Scientist: The target is the liver-like fatty acid-binding protein from Branchiostoma.

Target sequence: MPFDLAKGTGTWKGSKRSDNYGEIMAKMGIPADVQAMMKDAEFPIEITVSGNTFTSKATMLGKTSENTFTLGQECEETDPTGNKRKVTYSIEGDTLVSVHPNHDGKGLEVRQTRRWLDDKTLRTEYKCGDLEGWTEMQKI

Starting minibinder: QGFLDELIKAAKKNDKKAFEKILKKYFGNIPESFLDQFDFDNFSEKQIKEIVLEMAFDEFTKF

The predicted pose of the binder on its target:
Amino acid sequence: MPFDLAKGTGTWKGSKRSDNYGEIMAKMGIPADVQAMMKDAEFPIEITVSGNTFTSKATMLGKTSENTFTLGQECEETDPTGNKRKVTYSIEGDTLVSVHPNHDGKGLEVRQTRRWLDDKTLRTEYKCGDLEGWTEMQKI
Amino acid sequence: QGFLDELIKAAKKNDKKAFEKILKKYFGNIPESFLDQFDFDNFSEKQIKEIVLEMAFDEFTKF
Repeated sequence: MPFDLAKGTGTWKGSKRSDNYGEIMAKMGIPADVQAMMKDAEFPIEITVSGNTFTSKATMLGKTSENTFTLGQECEETDPTGNKRKVTYSIEGDTLVSVHPNHDGKGLEVRQTRRWLDDKTLRTEYKCGDLEGWTEMQKI
Repeated sequence: QGFLDELIKAAKKNDKKAFEKILKKYFGNIPESFLDQFDFDNFSEKQIKEIVLEMAFDEFTKF
């Protein structure tokens, strides 16, 4: 069954992570002391899907970050400080795949492959240089 | 001493070049002259932490 993007509409919260997820975050540019601050500040993500386009929205420290992506098109995501990354989302069989060709500005490719474990659980597999790991999100 | 301690130390020394070098070590995509938008002479520890959180925030806002 092809990945059903429309199932993504809703509010999601991180639930499970591989033991090495801290190493994945560090490789992606989030040092351990920053990770410690973020752990207590984790918050729900609101996803809205319309056709092949989705919007991902979250609020932290009173600021809302919102990015819109269209499948098959290279998009530019922007963080609240103006830092920008290129990413392409696509459906490959029963998975939603995203590729950042240069996630850290230094040539690091990050590939994320997502599949539904059930209607309320999304499994994401990371390939981040030589590191591989995973997370799960739960619909709330 | 971690990344945040190094940034705070550079700010207390008013060493803008060292601060930018440390910041770019982990956040390589920041615009040139990123710090020009801030009053670096009065850059507080709280402001530094908030900026770093906002820069890292991206990993928590997407599918």

All structures and binding effects discussed here are computed predictions, not measurements.

What does F3K+K25W+V52W do to the binder?

Colleague: Predicted affinity falls, so the starting design remains the parent. Its F3 and V52, in helices 1 and 3, both lie against target V34, while K25 makes a backbone hydrogen bond to target K106. The candidate cannot be placed reliably, but adding charge and bulk around V34 may spoil a hydrophobic fit.

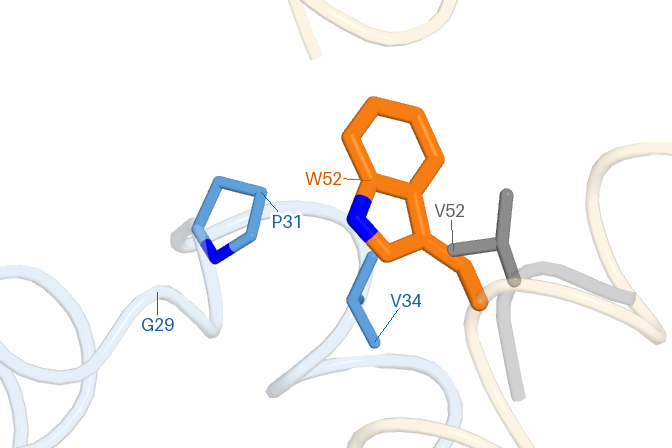
V52W near target G29, P31 and V34, with the old side chain gray, the new one orange and target residues blue. Here and below, any dashes link polar atoms that lie close in one sampled model; a bond that most other predictions lack is treated as absent in the text.

Scientist: What about K49V+K62R?

Colleague: Predicted affinity holds about level, and the parent stays. Valine at 49 touches target M37 as lysine does. In the binder's tail, arginine keeps the salt bridge to target E77 and the like charge near target R85, so the chemistry changes little.

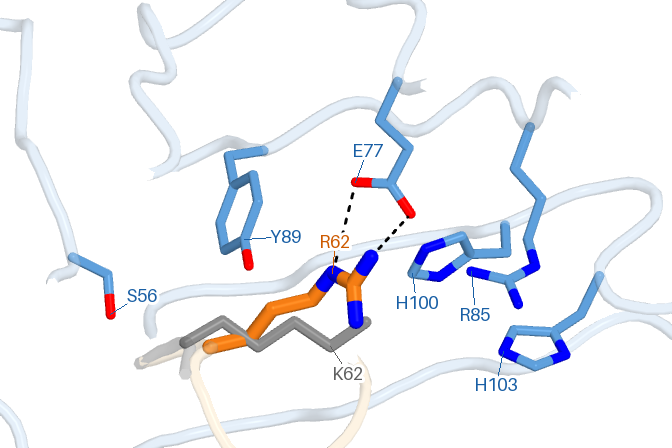
K62R with target E77, R85, H100 and H103.

Scientist: And N29Y, in the loop after helix 2?

Colleague: It is an equally good predicted binder, more or less, and is not kept. Asparagine hydrogen-bonds to the backbone of target H103 and G105. Tyrosine instead rests on target N83 and makes a backbone hydrogen bond there, apparently an even trade.

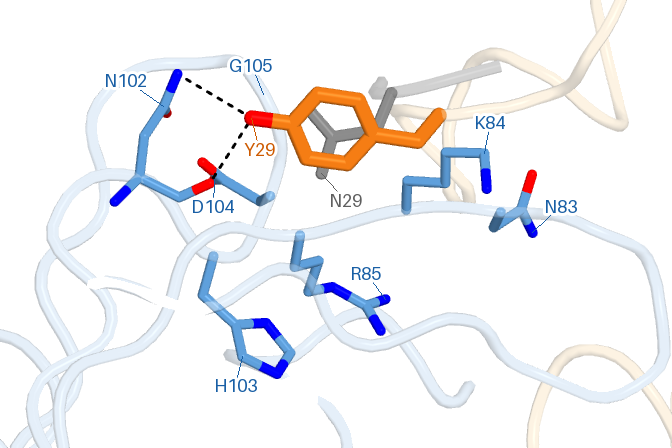
N29Y with target N83, H103 and G105.

Scientist: How does N29D compare?

Colleague: Predicted affinity is again essentially unchanged, and the parent stands. Aspartate also swaps the original bonds for a backbone hydrogen bond to target N83, suggesting that this loop has several comparable ways to sit.

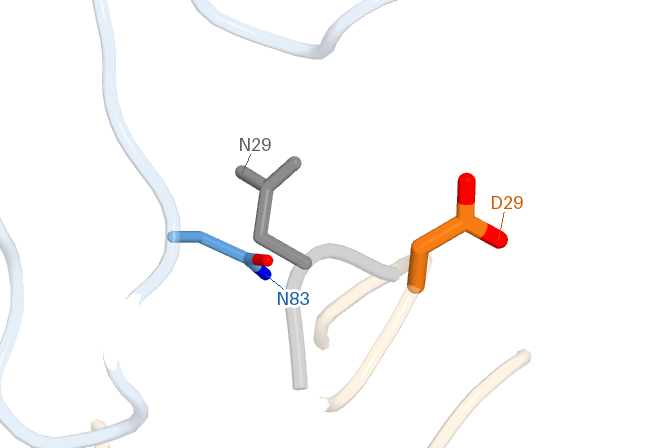
N29D beside target N83, with the old binder laid onto the new pose.

Scientist: What happens with Y26E+F60W?

Colleague: This is a poorer predicted binder. In the parent, Y26 of helix 2 covers target G29 and P31, and F60 of helix 3 meets target M38. No dependable arrangement emerges for the candidate. Glutamate may suit that nonpolar patch badly, or tryptophan may be too large.

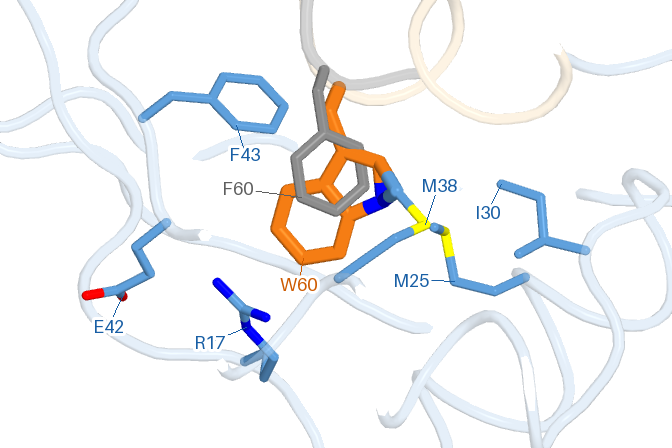
F60W with target M25, I30 and M38.

Scientist: And Y26H+F57P+K62R?

Colleague: Predicted affinity decreases, and the candidate's position on the target is uncertain. The parent's F57 lies against target F43, A58, M60 and S65. Proline removes that ring and lacks the backbone NH a helix needs, making it my main suspect, although the mutations are not separated.

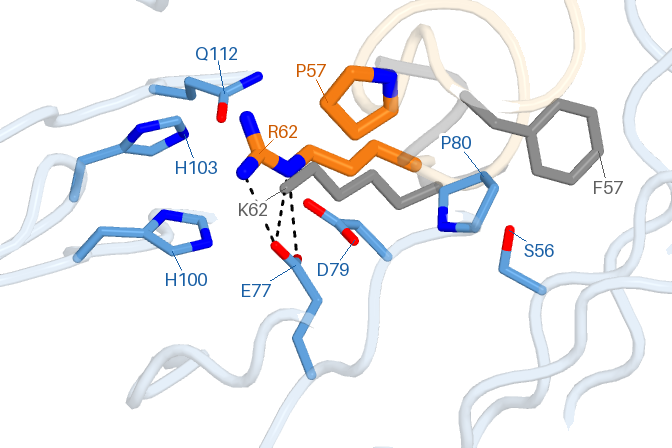
K62R and F57P with target S56, E77, D79 and P80.

Scientist: What comes of Y26W+K62Y+F63S?

Colleague: Predicted affinity barely moves, so the parent is retained. Its terminal F63 occupies a hydrophobic pocket lined by target I47, F54, L96 and L122. Serine makes no lasting contact, but the binder shifts and Y62 takes over both the pocket and the backbone hydrogen bond to target R114. One ring seems to substitute for another. Binder W26 meanwhile reaches target I30, P31 and V34.

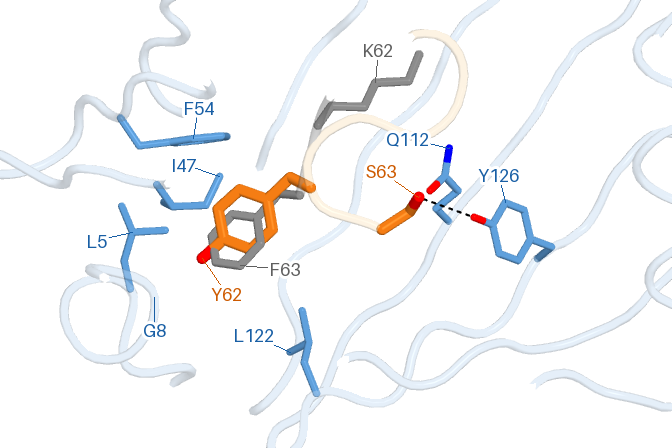
K62Y and F63S with target L5, I47, F54 and L122.

Scientist: What does E54I do?

Colleague: Predicted affinity rises sharply, and this candidate becomes the parent. Glutamate at this helix 3 position forms a salt bridge with target K63. Isoleucine gives that up but still touches K63, and adds target M60, L61 and P80. The surroundings are largely nonpolar, so covering them probably repays more than a charge pair that competes with water. Binder P31 also settles against target T81, G82 and N83.

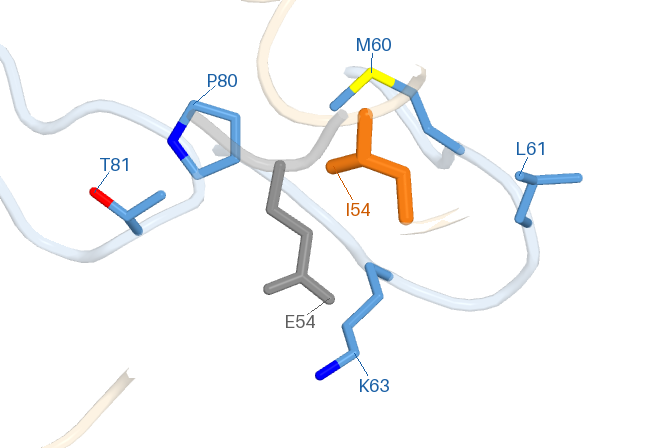
E54I with target M60, L61, K63 and P80.

Scientist: How does F34Y+T61Y fare?

Colleague: It makes a poorer predicted binder than the E54I parent. Loop residue 34 touches target T81 with either ring. In the tail, T61 fits against target A58, M60 and S65, whereas tyrosine reaches target I45 instead. The larger side chain may not fit threonine's spot, though the new hydroxyl at 34 could also matter.

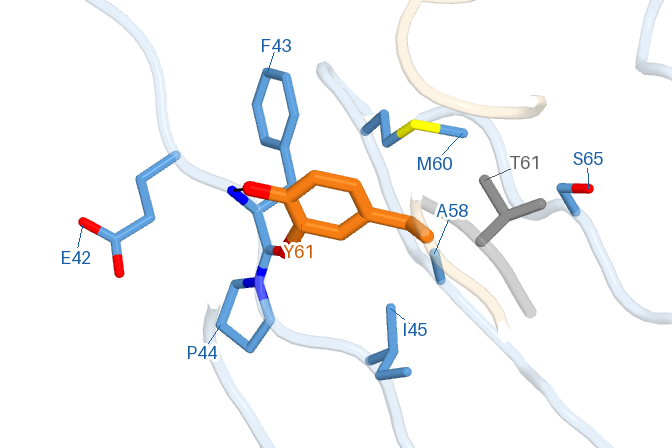
T61Y with target I45, A58, M60 and S65.

Scientist: And F3Y+I48V+K62R?

Colleague: Predicted affinity falls steeply. Tyrosine at 3 keeps target P31 but loses V34, perhaps because its hydroxyl suits that hydrophobic patch poorly. Binder residue 48 has no persistent target contact in either form. R62 retains the bridge to target E77 and bonds to H100 and H103, but leaves target S56 and F69. Extra hydrogen bonds evidently do not guarantee a gain.

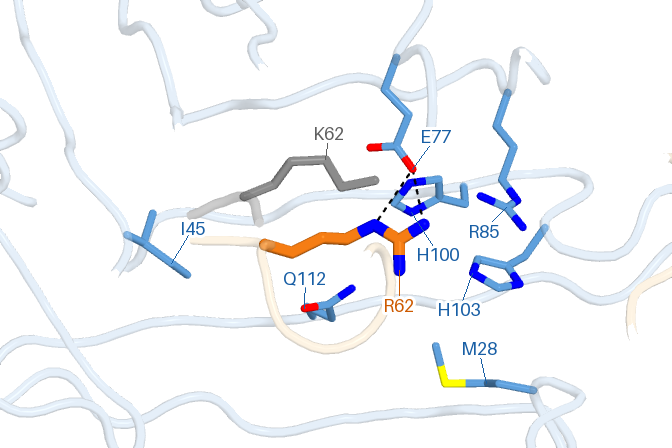
K62R with target E77, R85, H100 and H103.

Scientist: What about Y26H+N29Y+I51L?

Colleague: Predicted affinity increases, and all three join E54I in the parent. H26 preserves the contact with target P31. Where N29 only grazes target N83, tyrosine lies along N83, R85 and D104, and binder residues 28 and 29 pair backbone to backbone with D104. L51 gives helix 3 a new contact with target T81. Since N29Y alone is neutral in the starting design, any benefit from it probably depends on the other mutations.

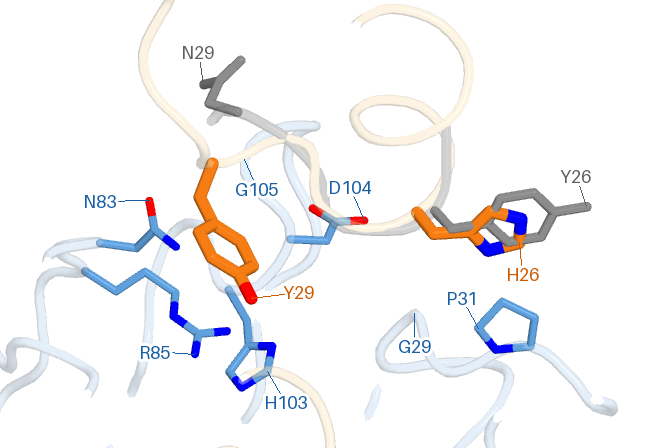
N29Y and Y26H with target P31, N83, R85 and D104, the old binder laid onto the new pose.

Scientist: What follows from F3Y+L23V+F63Q?

Colleague: The result is a far poorer predicted binder, with no trustworthy model of its complex. The parent's L23 makes no regular target contact, but F63 fills the pocket around target I47, F54 and L96. Glutamine is polar, and this time no ring at 62 can stand in. That may explain the loss, though F3Y is also suspect.

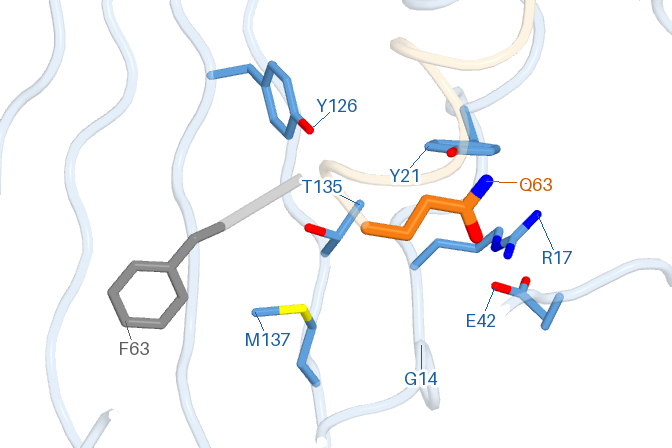
F63Q near target Y21, Y126 and M137, with the candidate laid onto the earlier design's pose.

Scientist: And G2T+F60V?

Colleague: This is a better predicted binder, and both mutations carry forward. Near the binder's N-terminus, glycine hardly reaches target D33, while threonine rests against it and supplies a hydrogen bond. At 60, phenylalanine contacts target Y21, M25, M28 and I30, and the smaller valine sits by target M25 and M38. The gain could come from the new bond, an easier fit among the methionines, or both.

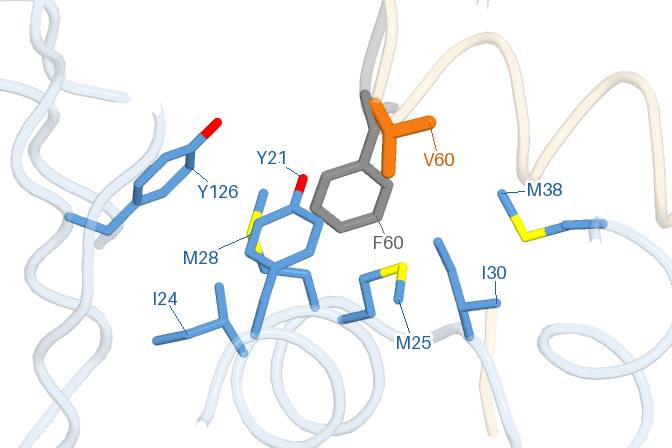
F60V with target Y21, M25, M28, I30 and M38.

Scientist: How does F3Y+L53H+I54K turn out?

Colleague: Predicted affinity decreases greatly, and the new contacts cannot be assigned with confidence. The parent's L53 nestles against target M37, M38 and L61, and its I54 against target L61, K63 and P80. Polar replacements probably undermine this hydrophobic face, with lysine also bringing positive charge toward K63. F3Y may add to the damage.

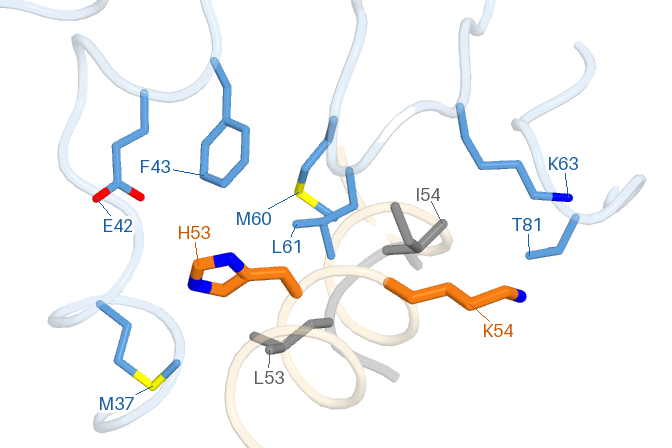
L53H and I54K with target M37, M60, L61 and K63.

Scientist: What about K25Q+G28N+Q37F?

Colleague: Predicted affinity falls. Q25 keeps the backbone bond to target K106. N28 bonds to the backbone of target H103, but binder residues 28 and 29 lose their backbone pairing with target D104, possibly because the loop needs glycine's flexibility. Phenylalanine at 37 also cannot make glutamine's hydrogen bond to the backbone of target T81.

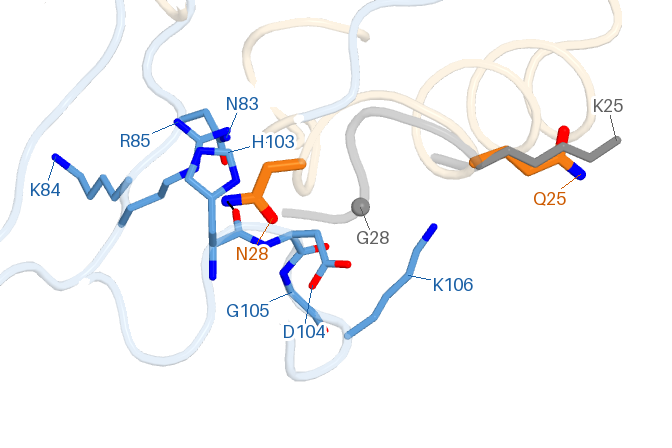
G28N and K25Q with target H103, D104 and K106.

Scientist: And I54S+D58Y+E59R?

Colleague: That candidate is a poorer predicted binder, and it sits differently. S54 touches target M60 in place of isoleucine's broader patch. R59 replaces a salt bridge to target R85 with a like charge beside it. Y58 gains hydrogen bonds to target N67, E77 and the T78 backbone, but these apparently cannot offset the losses along helix 3.

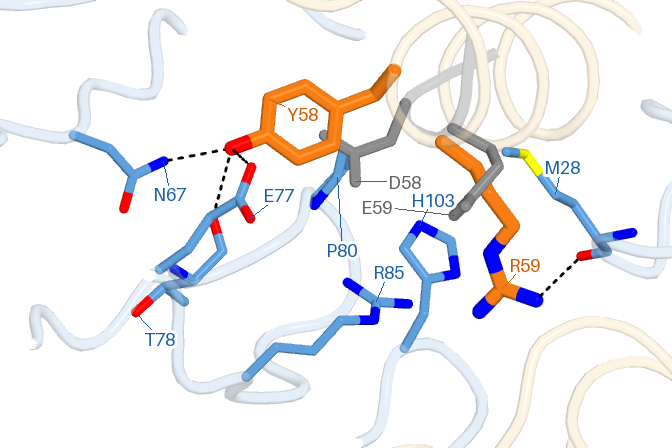
D58Y and E59R with target N67, E77, T78, R85 and H103.

Scientist: What does F3Y+Y29L+K62R give?

Colleague: A large decrease in predicted affinity. Y3 again loses target V34. L29 still touches target R85 and D104, but its contact with target N83 and the loop's backbone pairing with D104 disappear. R62 keeps its bridge to target E77. Because K62R is tolerated alongside K49V, I suspect the other two more.

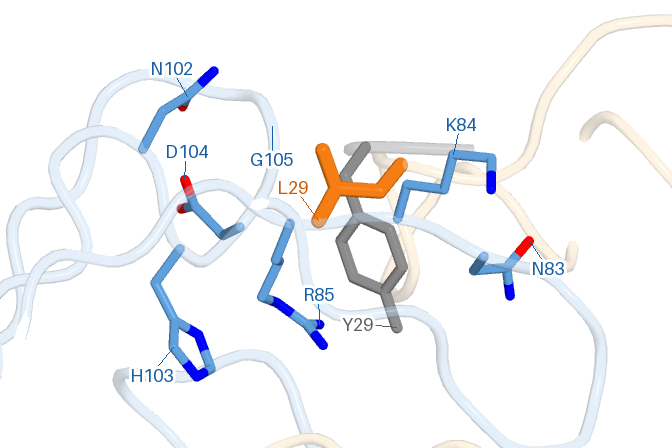
Y29L with target N83, R85, D104 and G105.

Scientist: How about I30Q+D58W?

Colleague: Predicted affinity decreases. Binder I30 leans on target N83, whereas glutamine finds no stable partner. W58 removes a like charge near target D79 and adds contacts with target M60, S65 and N67, which looks favorable and does not explain the result. The cost may lie in the binder loop, where G28 loses its backbone bond to target D104.

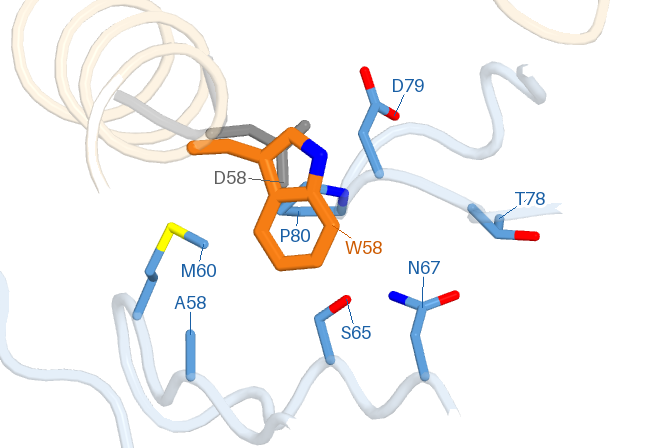
D58W with target M60, S65, N67, D79 and P80.

Scientist: And F34G+A56I?

Colleague: Predicted affinity falls a long way, with no convincing bound arrangement. The parent's F34 covers target T81 and N83, and its A56 tucks against target I30 and M38. Glycine removes a ring and may loosen the loop, while isoleucine may crowd a space suited to alanine.

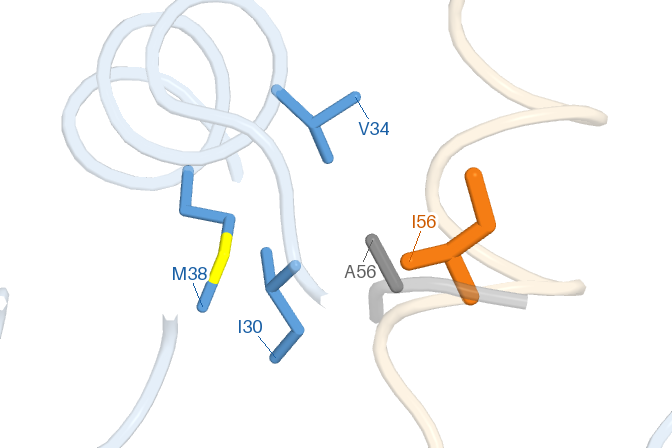
A56I with target I30, V34 and M38.

Scientist: Which design is best overall?

Colleague: The one carrying G2T+Y26H+N29Y+I51L+E54I+F60V. It is a far better predicted binder than the start, and its interface is modelled with confidence.

Final sequence: QTFLDELIKAAKKNDKKAFEKILKKHFGYIPESFLDQFDFDNFSEKQIKELVLIMAFDEVTKF

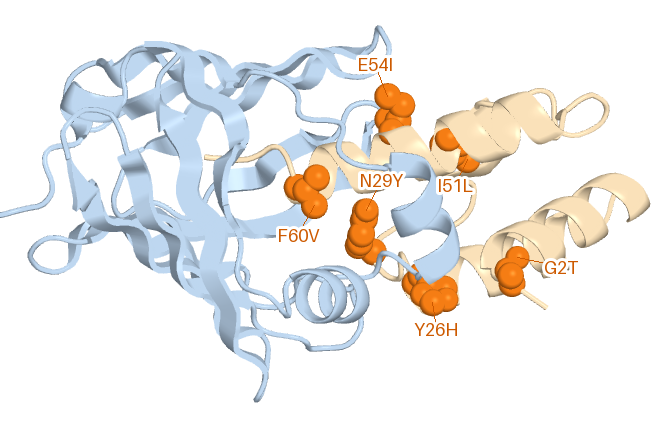
The whole final complex, with the target pale blue, the binder pale orange and side chains that differ from the start as orange spheres.

Scientist: What does this target want from a binder?

Colleague: The predictions favor a hydrophobic face on helix 3, with L53, I54, A56, F57 and V60 against the target's methionine-rich surface. Isoleucine at 54 has the clearest support, since it brings a large predicted gain alone. They also favor an aromatic ring in the pocket around target I47, F54 and L96, supplied by binder F63 or, in a shifted arrangement, Y62. Phenylalanine seems worth keeping at binder position 3: every candidate with F3Y is a far poorer predicted binder, although that mutation never appears alone.

Around this core, the favored design has specific polar partners: binder T2 with target D33, binder E59 with target R85 and H103, and the backbone of binder G28 and Y29 with target D104. Judging from combined mutations, the predictions discourage polar residues at 53 and 54, proline within helix 3, extra bulk at 56, 60 or 61, positive charge at 59, and changes that strip contacts from the binder loop around 28 to 34.